# Stepwise mutation of a minibinder against a uroporphyrinogen III synthase domain

The target was a tetrapyrrole biosynthesis uroporphyrinogen III synthase domain-containing protein from a Saprospirales bacterium.

Target sequence: MKKNKKNILITRTINKESPFWQLSNDGHKVIAQSFVDIIPKTIHKIPLANVYFYYSKNAAKYFLSAANVLQYDLSKSEHAAMGSGTAQMLESLGIKTNFVGVDKPKSIAQSLINKYADTSICFVRADQSTQSIQKFWKNEYSEVIAYSVNPRSIKIQEEIHTIIATSPMNLISALKCCNVKNIKRIICIGPTTYNAAANISDVDIIMADKANEESMLEAYIKTSKR

Starting binder sequence: MASYRLQLFPDPEDGGSEDEGSDELPFEAADYDEVADFLRSSIKRYGVANYDFVLVGPDGVEYPIPTTDLDEDGKAAVAEVIAEVRRDE

Predicted starting complex, target first:
């Protein structure tokens, strides 16, 4: 039967101790790679703000690089991170964080508003950002687009039956790199990727119970059973 | 025997999605060597390129694990976190 091959495409590299590699022993073919390039954007001017909010590690990296080139003094402002990884990136680059987001975007936005509503804020983001925090901001704000996410132009020769999707842009690009006729399902790491998948594909779209390797693998095993 | 939690936050390569949710792995450890072992094994399994990690101590204090791509096994980052946890006790 032509369907006894189980070709899985994962839209990121995975660690060599990832449980997904164990599937290779069961006749699965696992392809794990990125389908996007991260391209810095030229920042010509940094808006004056009392607080800068960084959506991602890349936003922090490219914004701080630009601030250094422009000799812009960031020491008079507070710095707010979407999450702990972004906060760590900022601190490794010499910027103390005054706010670190936890939980979901709506909760983060409410906490950020509670702390900074009466101050000027600048949101630092990707071109392709969903703007999940700033859409809740009640007052005026500025923004800096520090980088863009560009799809790669590559072709996957294998027939792919399942995509494990780890971000919206990686999924969109991966779908352009594959023959979509053989795809039976898309398994999404979380709700943002799930919503993107549901908007662009009619195949079976499954969200993992949790945003981790085991939950994505469990979702695959459950939905691939005969 | 003390109760810890390891928080996992997806770190999407492209930075385009800000919220995919997170996960929390509770574990018990009798000493700091067992804490370190759990942290290192988790880092090797999930990968520093794909996740950020935060250790939560028994008292609820959060310790971000300062992983880097240059230390994929997380040895230095884990040692730093364990030293910080010990100082707080």
């Amino acid at each position: 039967m032509k369907k006894n091959k189980k070709n899985i495409l994962i839209t990121r590299t995975i660690n060599k101790e990832s449980p997904f590699w164990q599937l290779s022993n069961d006749g699965h073919k696992v392809i794990a790679q990125s389908f996007v390039d991260i391209i810095p954007k030229t920042i010509h001017k940094i808006p004056l703000a009392n607080v800068y909010f960084y959506y991602s590690k890349n936003a922090a990296k490219y914004f701080l690089s630009a601030a250094n080139v422009l000799q812009y003094d960031l020491s008079k402002s507070e710095h707010a991170a979407m999450g702990s990884g972004t906060a760590q990136m900022l601190e490794s680059l010499g910027i103390k964080t005054n706010f670190v987001g936890v939980d979901k975007p709506k909760s983060i936005a409410q906490s950020l508003i509670n702390k900074y509503a009466d101050t000027s804020i600048c949101f630092v983001r990707a071109d392709q950002s969903t703007q999940s925090i700033q859409k809740f901001w009640k007052n005026e704000y500025s923004e800096v687009i520090a980088y863009s996410v560009n799809p790669r132009s590559i072709k996957i020769q294998e027939e792919i039956h399942t995509i494990i999707a780890t971000s919206p842009m990686n999924l969109i690009s991966a779908l352009k790199c594959c023959n979509v006729k053989n795809i039976k399902r898309i398994i999404c790491i979380g709700p943002t990727t799930y919503n993107a998948a549901a908007n662009i594909s009619d195949v079976d779209i499954i969200m993992a119970d949790k945003a981790n390797e085991e939950s994505m693998l469990e979702a695959y095993i459950k939905t691939s059973k005969r | 025997m003390a109760s810890y939690r390891l928080q996992l936050f997806p770190d999407p390569e492209d930075g385009g999605s800000e919220d995919e949710g997170s996960d929390e792995l509770p574990f018990e450890a009798a000493d700091y060597d067992e804490v370190a072992d759990f942290l290192r094994s988790s880092i090797k399994r999930y990968g520093v390129a794909n996740y950020d990690f935060v250790l939560v101590g028994p008292d609820g204090v959060e310790y971000p694990i300062p992983t880097t791509d240059l230390d994929e096994d997380g040895k230095a980052a884990v040692a730093e976190v364990i030293a910080e946890v010990r100082r707080d006790e």

Every structure and effect below was computed by a prediction model, with nothing measured in the lab.

## 1. p.Glu62Arg

The binder mutation p.Glu62Arg was predicted to weaken binding sharply, so the starting design remained the parent. Glu62, in the fourth strand, had no stable contact with the target, yet the arginine variant could not be placed reliably. The contacts did not explain why this charge reversal mattered.

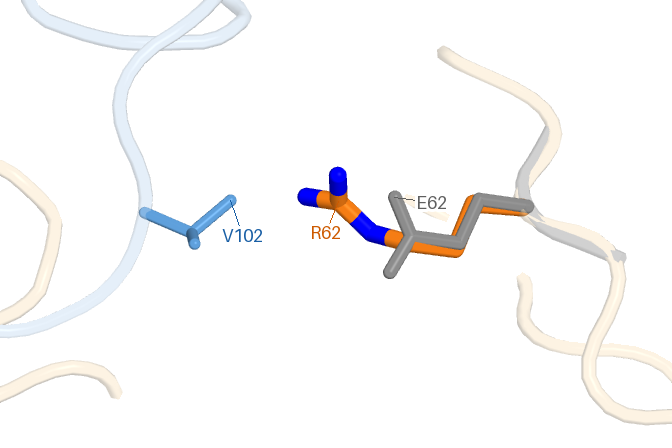
Binder p.Glu62Arg, overlaid on the parent's pose near target Val102, with the old side chain gray, the new one orange and the target blue. Throughout, dashed lines are the polar contacts of just the one model drawn; the text follows the consensus of the predictions, so the two can differ.

## 2. p.Glu13Asp and p.Glu80Arg

Together, p.Glu13Asp and p.Glu80Arg were predicted to strengthen binding, and the variant became the parent. Loop residue Glu13 had hydrogen-bonded to target Ser34. The shorter Asp13 instead lay against target Ser56, Lys57 and Asn58, bonding to side chains and backbone there, although binder Asp14 lost its bond to target Ser167. In the second helix, Arg80 only grazed target Gln88, where Glu80 had made no lasting contact. Asp13 seemed the likelier contributor, but neither mutation was tested alone.

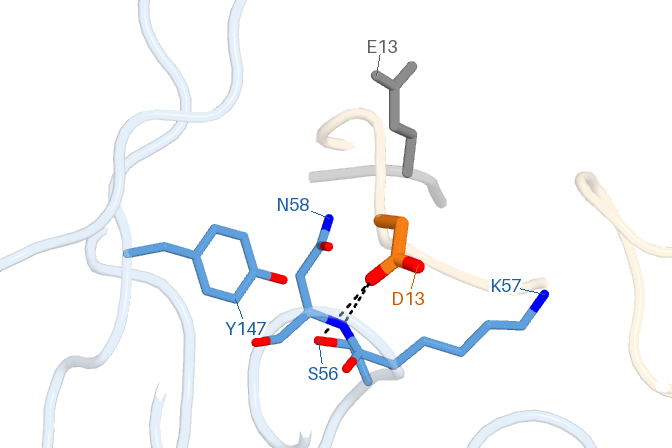
Binder p.Glu13Asp with target Ser56, Lys57, Asn58 and Tyr147, the old binder overlaid on the new pose.

## 3. p.Gly57Leu

With p.Gly57Leu, the binder was predicted to bind worse, and the parent was kept. Neither residue at this third-strand position held a contact with the target. The bulkier leucine may have disturbed the binder's own fold.

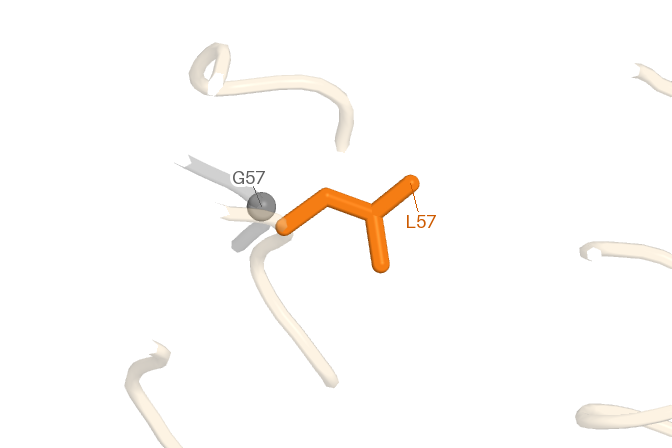
Binder p.Gly57Leu, with no target residue near enough to draw.

## 4. p.Glu20Leu and p.Asp69Pro

The pairing of p.Glu20Leu and p.Asp69Pro was predicted to be highly damaging and was dropped. Binder Glu20 had rested against target Ile189, Gly190, Thr192 and Thr193, hydrogen-bonding to that loop and helix start and to the Thr193 side chain. Asp69, also in a loop, had formed a salt bridge with target Lys57. Neither replacement could supply these polar interactions, and no dependable pose emerged.

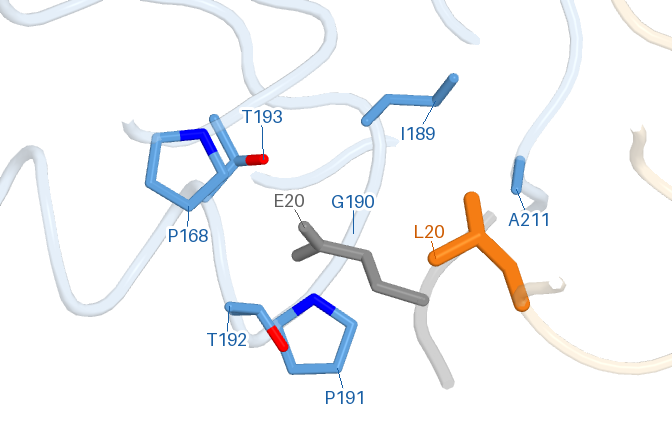
Binder p.Glu20Leu with target Pro168, Ile189 to Thr193 and Ala211.

## 5. p.Asn50Leu

On its own, p.Asn50Leu was expected to hurt binding greatly, and it was not retained. Loop residue Asn50 had leaned on target Arg12 and hydrogen-bonded to the Thr13 backbone. Leucine touched target Arg12, Thr13 and Ile14 but lacked that bond, and binder Asp69 lost its salt bridge to target Lys57. Wider nonpolar contact apparently could not replace the polar links.

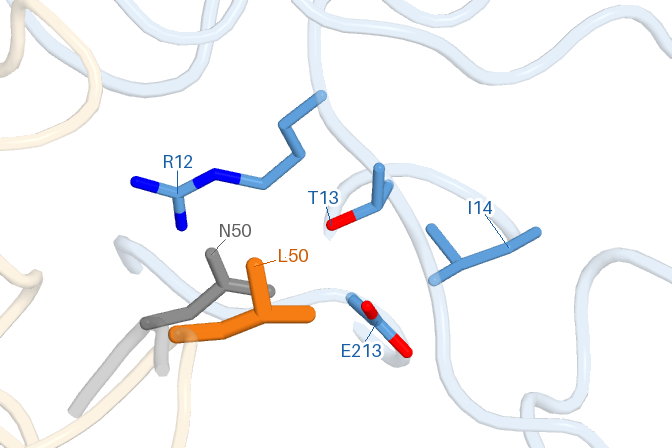
Binder p.Asn50Leu with target Arg12, Thr13, Ile14 and Glu213.

## 6. p.Phe9Tyr and p.Glu20Ala

A variant carrying p.Phe9Tyr and p.Glu20Ala was predicted to bind far worse and was set aside. In the first strand, Tyr9 sat against target Val102 and Asp103 just as Phe9 had. Ala20, however, kept none of the glutamate's contacts, which made the missing carboxylate the more plausible cause.

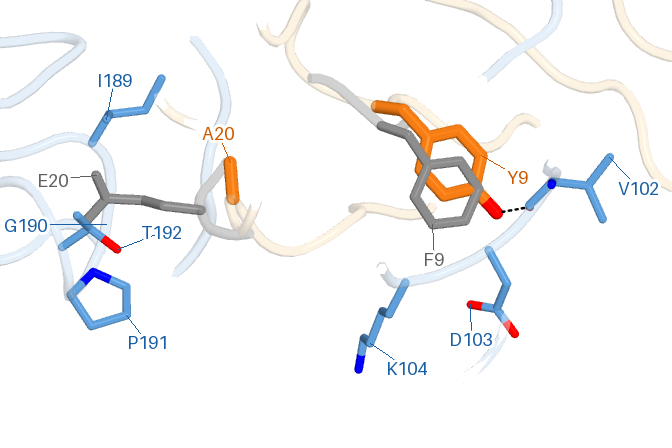
Binder p.Glu20Ala and p.Phe9Tyr with target Val102 to Lys104 and Ile189 to Thr192.

## 7. p.Gly16Asp

In this step, p.Gly16Asp was predicted to weaken binding severely, leaving the parent unchanged. Gly16 had brushed target Thr166 and Ser167, whereas the aspartate variant had no reliable placement. The binder loop may have needed glycine's small size or backbone flexibility to pass this surface.

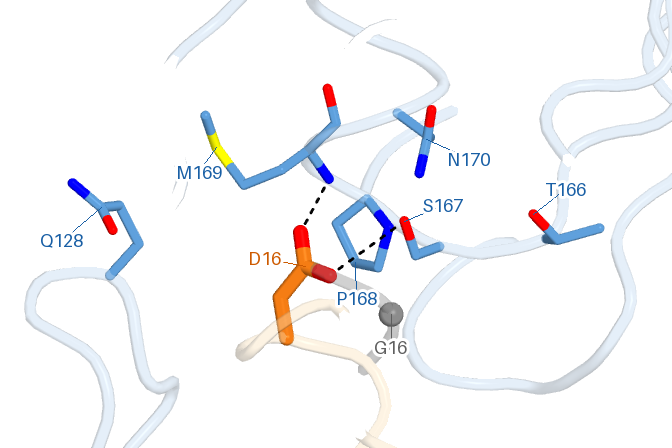
Binder p.Gly16Asp with target Gln128 and Thr166 to Asn170.

## 8. p.Leu25Phe and p.Arg45Leu

Combining p.Leu25Phe with p.Arg45Leu was expected to hurt, and neither was carried forward. In the second strand, Phe25 added only a glancing contact with target Asn212. In the first helix, Leu45 still met target Pro19 but gave up the arginine's salt bridge to target Glu214, a possible source of the decline.

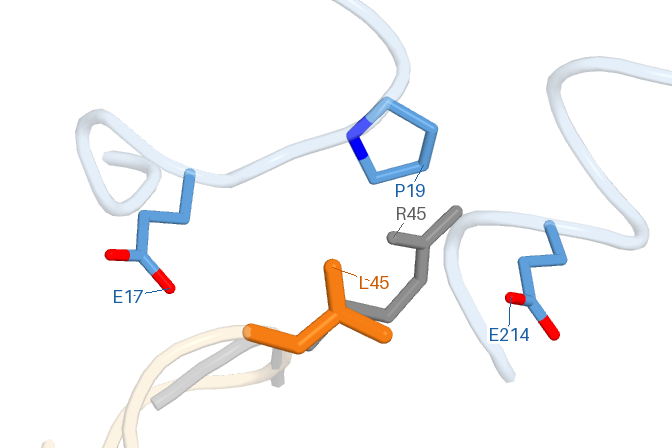
Binder p.Arg45Leu with target Glu17, Pro19 and Glu214.

## 9. p.Asp13Glu and p.Glu20Ile

The mutations p.Asp13Glu and p.Glu20Ile were jointly predicted to be very damaging and were discarded. With no trustworthy pose, neither the Asp13 bonds around target Asn58 nor the Glu20 bonds around target Thr192 could be recovered. Because the starting design had docked with Glu13, suspicion again fell mainly on a nonpolar residue at position 20.

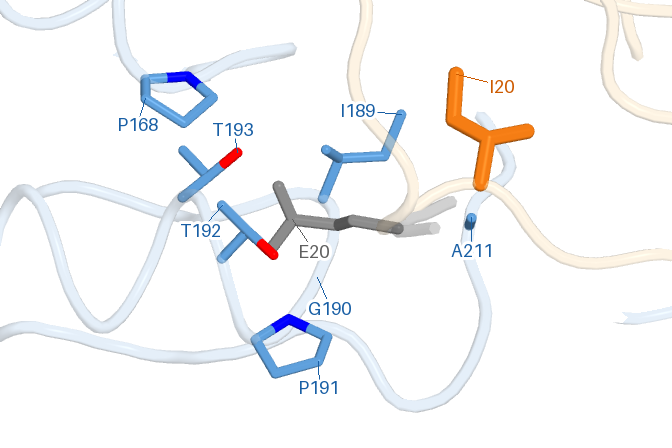
Binder p.Glu20Ile with target Pro168, Ile189 to Thr193 and Ala211.

## 10. p.Glu18Leu and p.Asp23Gln

Introducing p.Glu18Leu and p.Asp23Gln was predicted to weaken binding greatly, so the parent stood. Loop residue Glu18 had hydrogen-bonded to target Ser129, Thr130 and Ser132, and second-strand Asp23 to target Asn212. The variant's position on the target was uncertain. Leucine's lack of polar groups, glutamine's extra length, or both could have been responsible.

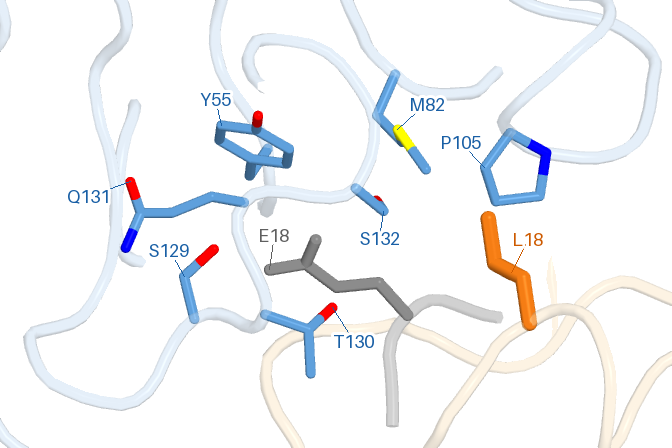
Binder p.Glu18Leu, overlaid on the parent's pose, with target Tyr55, Met82, Pro105 and Ser129 to Ser132.

## 11. p.Tyr51Phe and p.Glu62Asp

The binder with p.Tyr51Phe and p.Glu62Asp was predicted to bind much worse and was not kept. Third-strand Tyr51 had hydrogen-bonded to target Arg12 and the Ala211 backbone, while Glu62 lay against target Val102, near the like-charged Asp103. No convincing pose remained. Loss of the tyrosine hydroxyl was a reasonable explanation, although position 62 had also been sensitive in step 1.

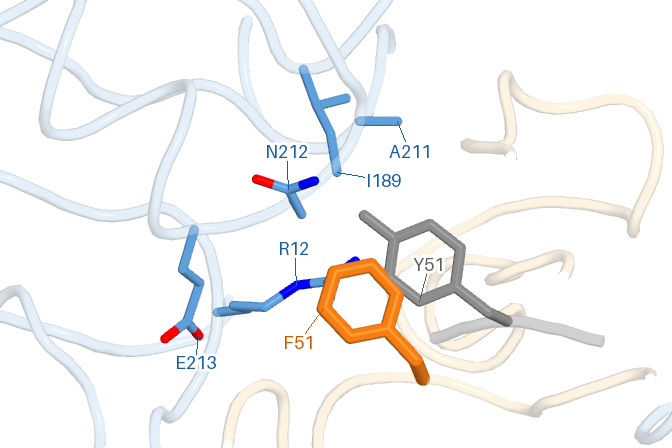
Binder p.Tyr51Phe with target Arg12, Ile189 and Ala211 to Glu213.

## 12. p.Asp23Ser

The single mutation p.Asp23Ser was predicted to be advantageous, and this variant became the parent. Serine preserved the aspartate's contacts with target Lys210 and Asn212, including the hydrogen bond to Asn212, and added a bond to the Ala211 backbone. A small hydroxyl side chain probably fitted this loop more closely. Elsewhere, binder Asp13 lost its bond to the target Lys57 backbone, and binder Glu62 no longer crowded target Asp103.

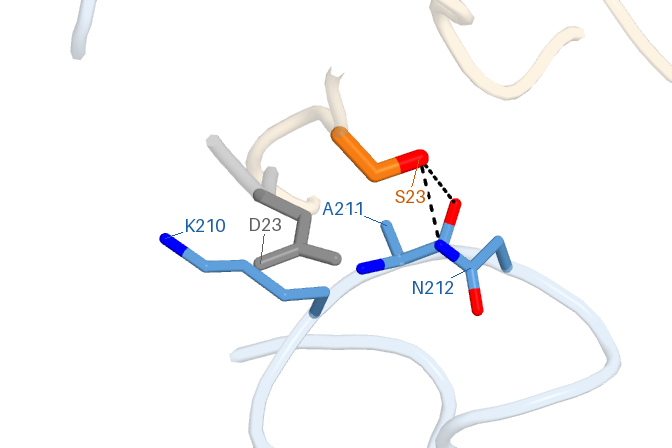
Binder p.Asp23Ser with target Lys210, Ala211 and Asn212.

## 13. p.Ser17Asp and p.Asn50Gln

Made together, p.Ser17Asp and p.Asn50Gln were predicted to weaken binding, and both were dropped. Ser17 had held no steady contact, whereas Asp17 met target Tyr55 and hydrogen-bonded along target Ser129 to Ser132. Gln50 kept the bond to the target Thr13 backbone and added bonds to Arg12 and the Thr13 side chain. Nearby binder loop contacts shifted, with Asp19 leaving target Pro105, but the many new bonds made the result hard to explain.

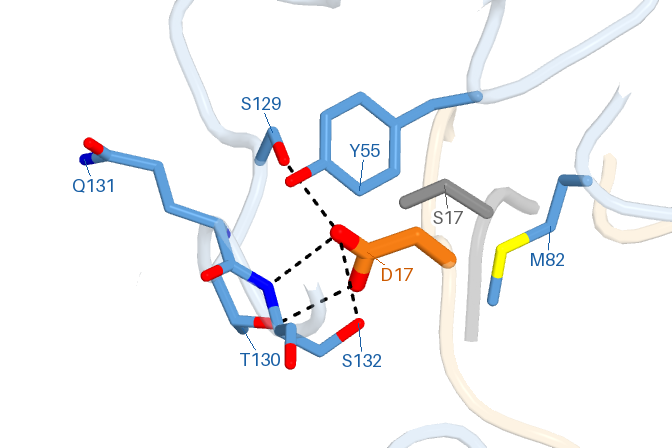
Binder p.Ser17Asp with target Tyr55, Met82 and Ser129 to Ser132.

## 14. p.Glu18Tyr

The mutation p.Glu18Tyr was predicted to be tolerated, with no clear gain, so the parent was retained. Glu18 had hydrogen-bonded to target Thr130 and touched Ser132. Tyrosine lay against target Pro168 and Thr192 instead. Ring packing may have offset the lost bond, suggesting that this position did not strictly need an acid.

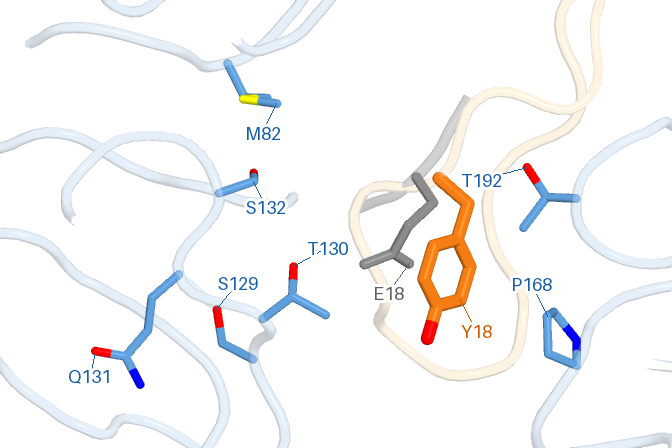
Binder p.Glu18Tyr with target Met82, Ser129 to Ser132, Pro168 and Thr192.

## 15. p.Asp11Tyr

Predicted binding was essentially unchanged by p.Asp11Tyr, which was not adopted. Loop residue Asp11 had formed a salt bridge with target Lys57. Tyrosine rested on target Ser56 and Lys57 and hydrogen-bonded to the Lys57 backbone, apparently an even exchange.

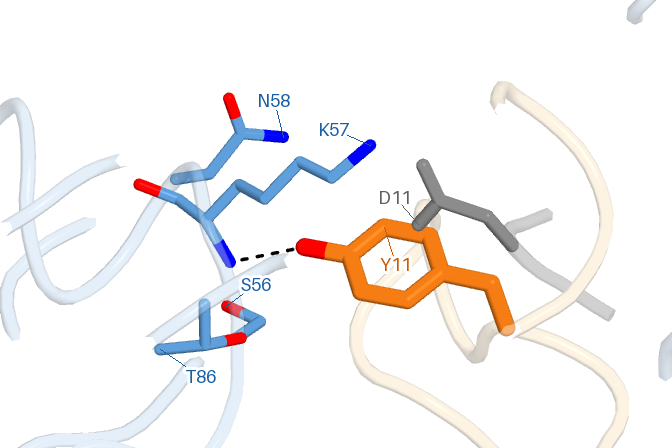
Binder p.Asp11Tyr with target Ser56, Lys57, Asn58 and Thr86.

## 16. p.Asp14Glu and p.Pro64Phe

The combination of p.Asp14Glu and p.Pro64Phe was expected to hurt binding and was not carried forward. Loop residue Asp14 had lightly touched target Val36, Ile38, Val149, Ser167 and Asn170, whereas Glu14 only skimmed target Arg12. In the fourth strand, Phe64 reached target Ser84, where proline had made no stable contact. A displaced loop or the loss of proline's rigidity may have outweighed that addition.

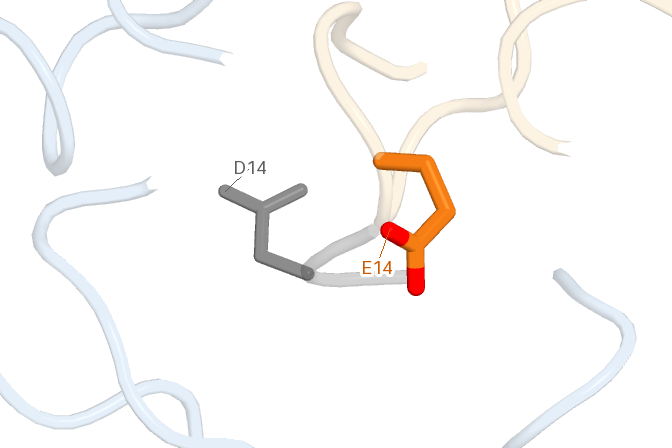
Binder p.Asp14Glu, the old binder overlaid on the new pose, with no target residue near enough to draw.

## Final design and target preferences

The best design came from step 12 and carried p.Glu13Asp, p.Asp23Ser and p.Glu80Arg. It was predicted to bind far better than the starting design, with a confidently modelled interface.

Final binder sequence: MASYRLQLFPDPDDGGSEDEGSSELPFEAADYDEVADFLRSSIKRYGVANYDFVLVGPDGVEYPIPTTDLDEDGKAAVARVIAEVRRDE

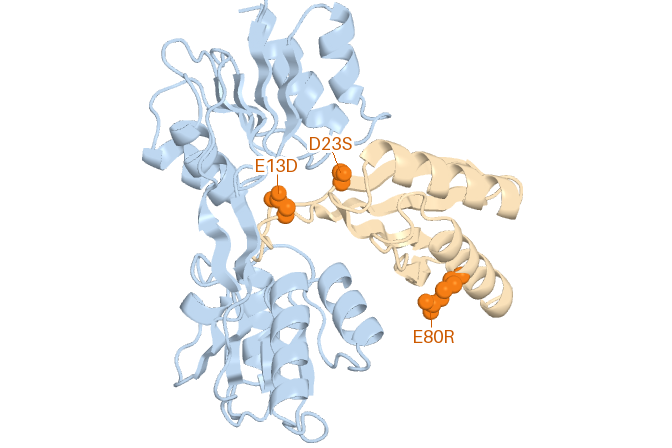
The final complex, with the target pale blue, the binder pale orange and the side chains that differ from the start as orange spheres.

The predictions favored polar side chains matched to the target's loops and helix ends. Binder Glu20 bonded to target Gly190, Thr192 and Thr193, and every variant with a nonpolar residue there was predicted to bind far worse, though each carried a second mutation. Position 23 favored a small hydroxyl beside target Ala211 and Asn212, and position 50 favored asparagine over leucine at the target Thr13 backbone. Paired mutations gave weaker support for Asp13 near target Asn58, the Tyr51 hydroxyl at target Arg12, and Arg45 opposite target Glu214.

Binder positions 11 and 18 accepted either an acid or tyrosine. The predictions argued against replacing binder Gly16 with aspartate, Gly57 with leucine or Glu62 with arginine, even though those residues made little or no contact when changed. Above all, they favored keeping the polar anchors over trading them for aliphatic side chains.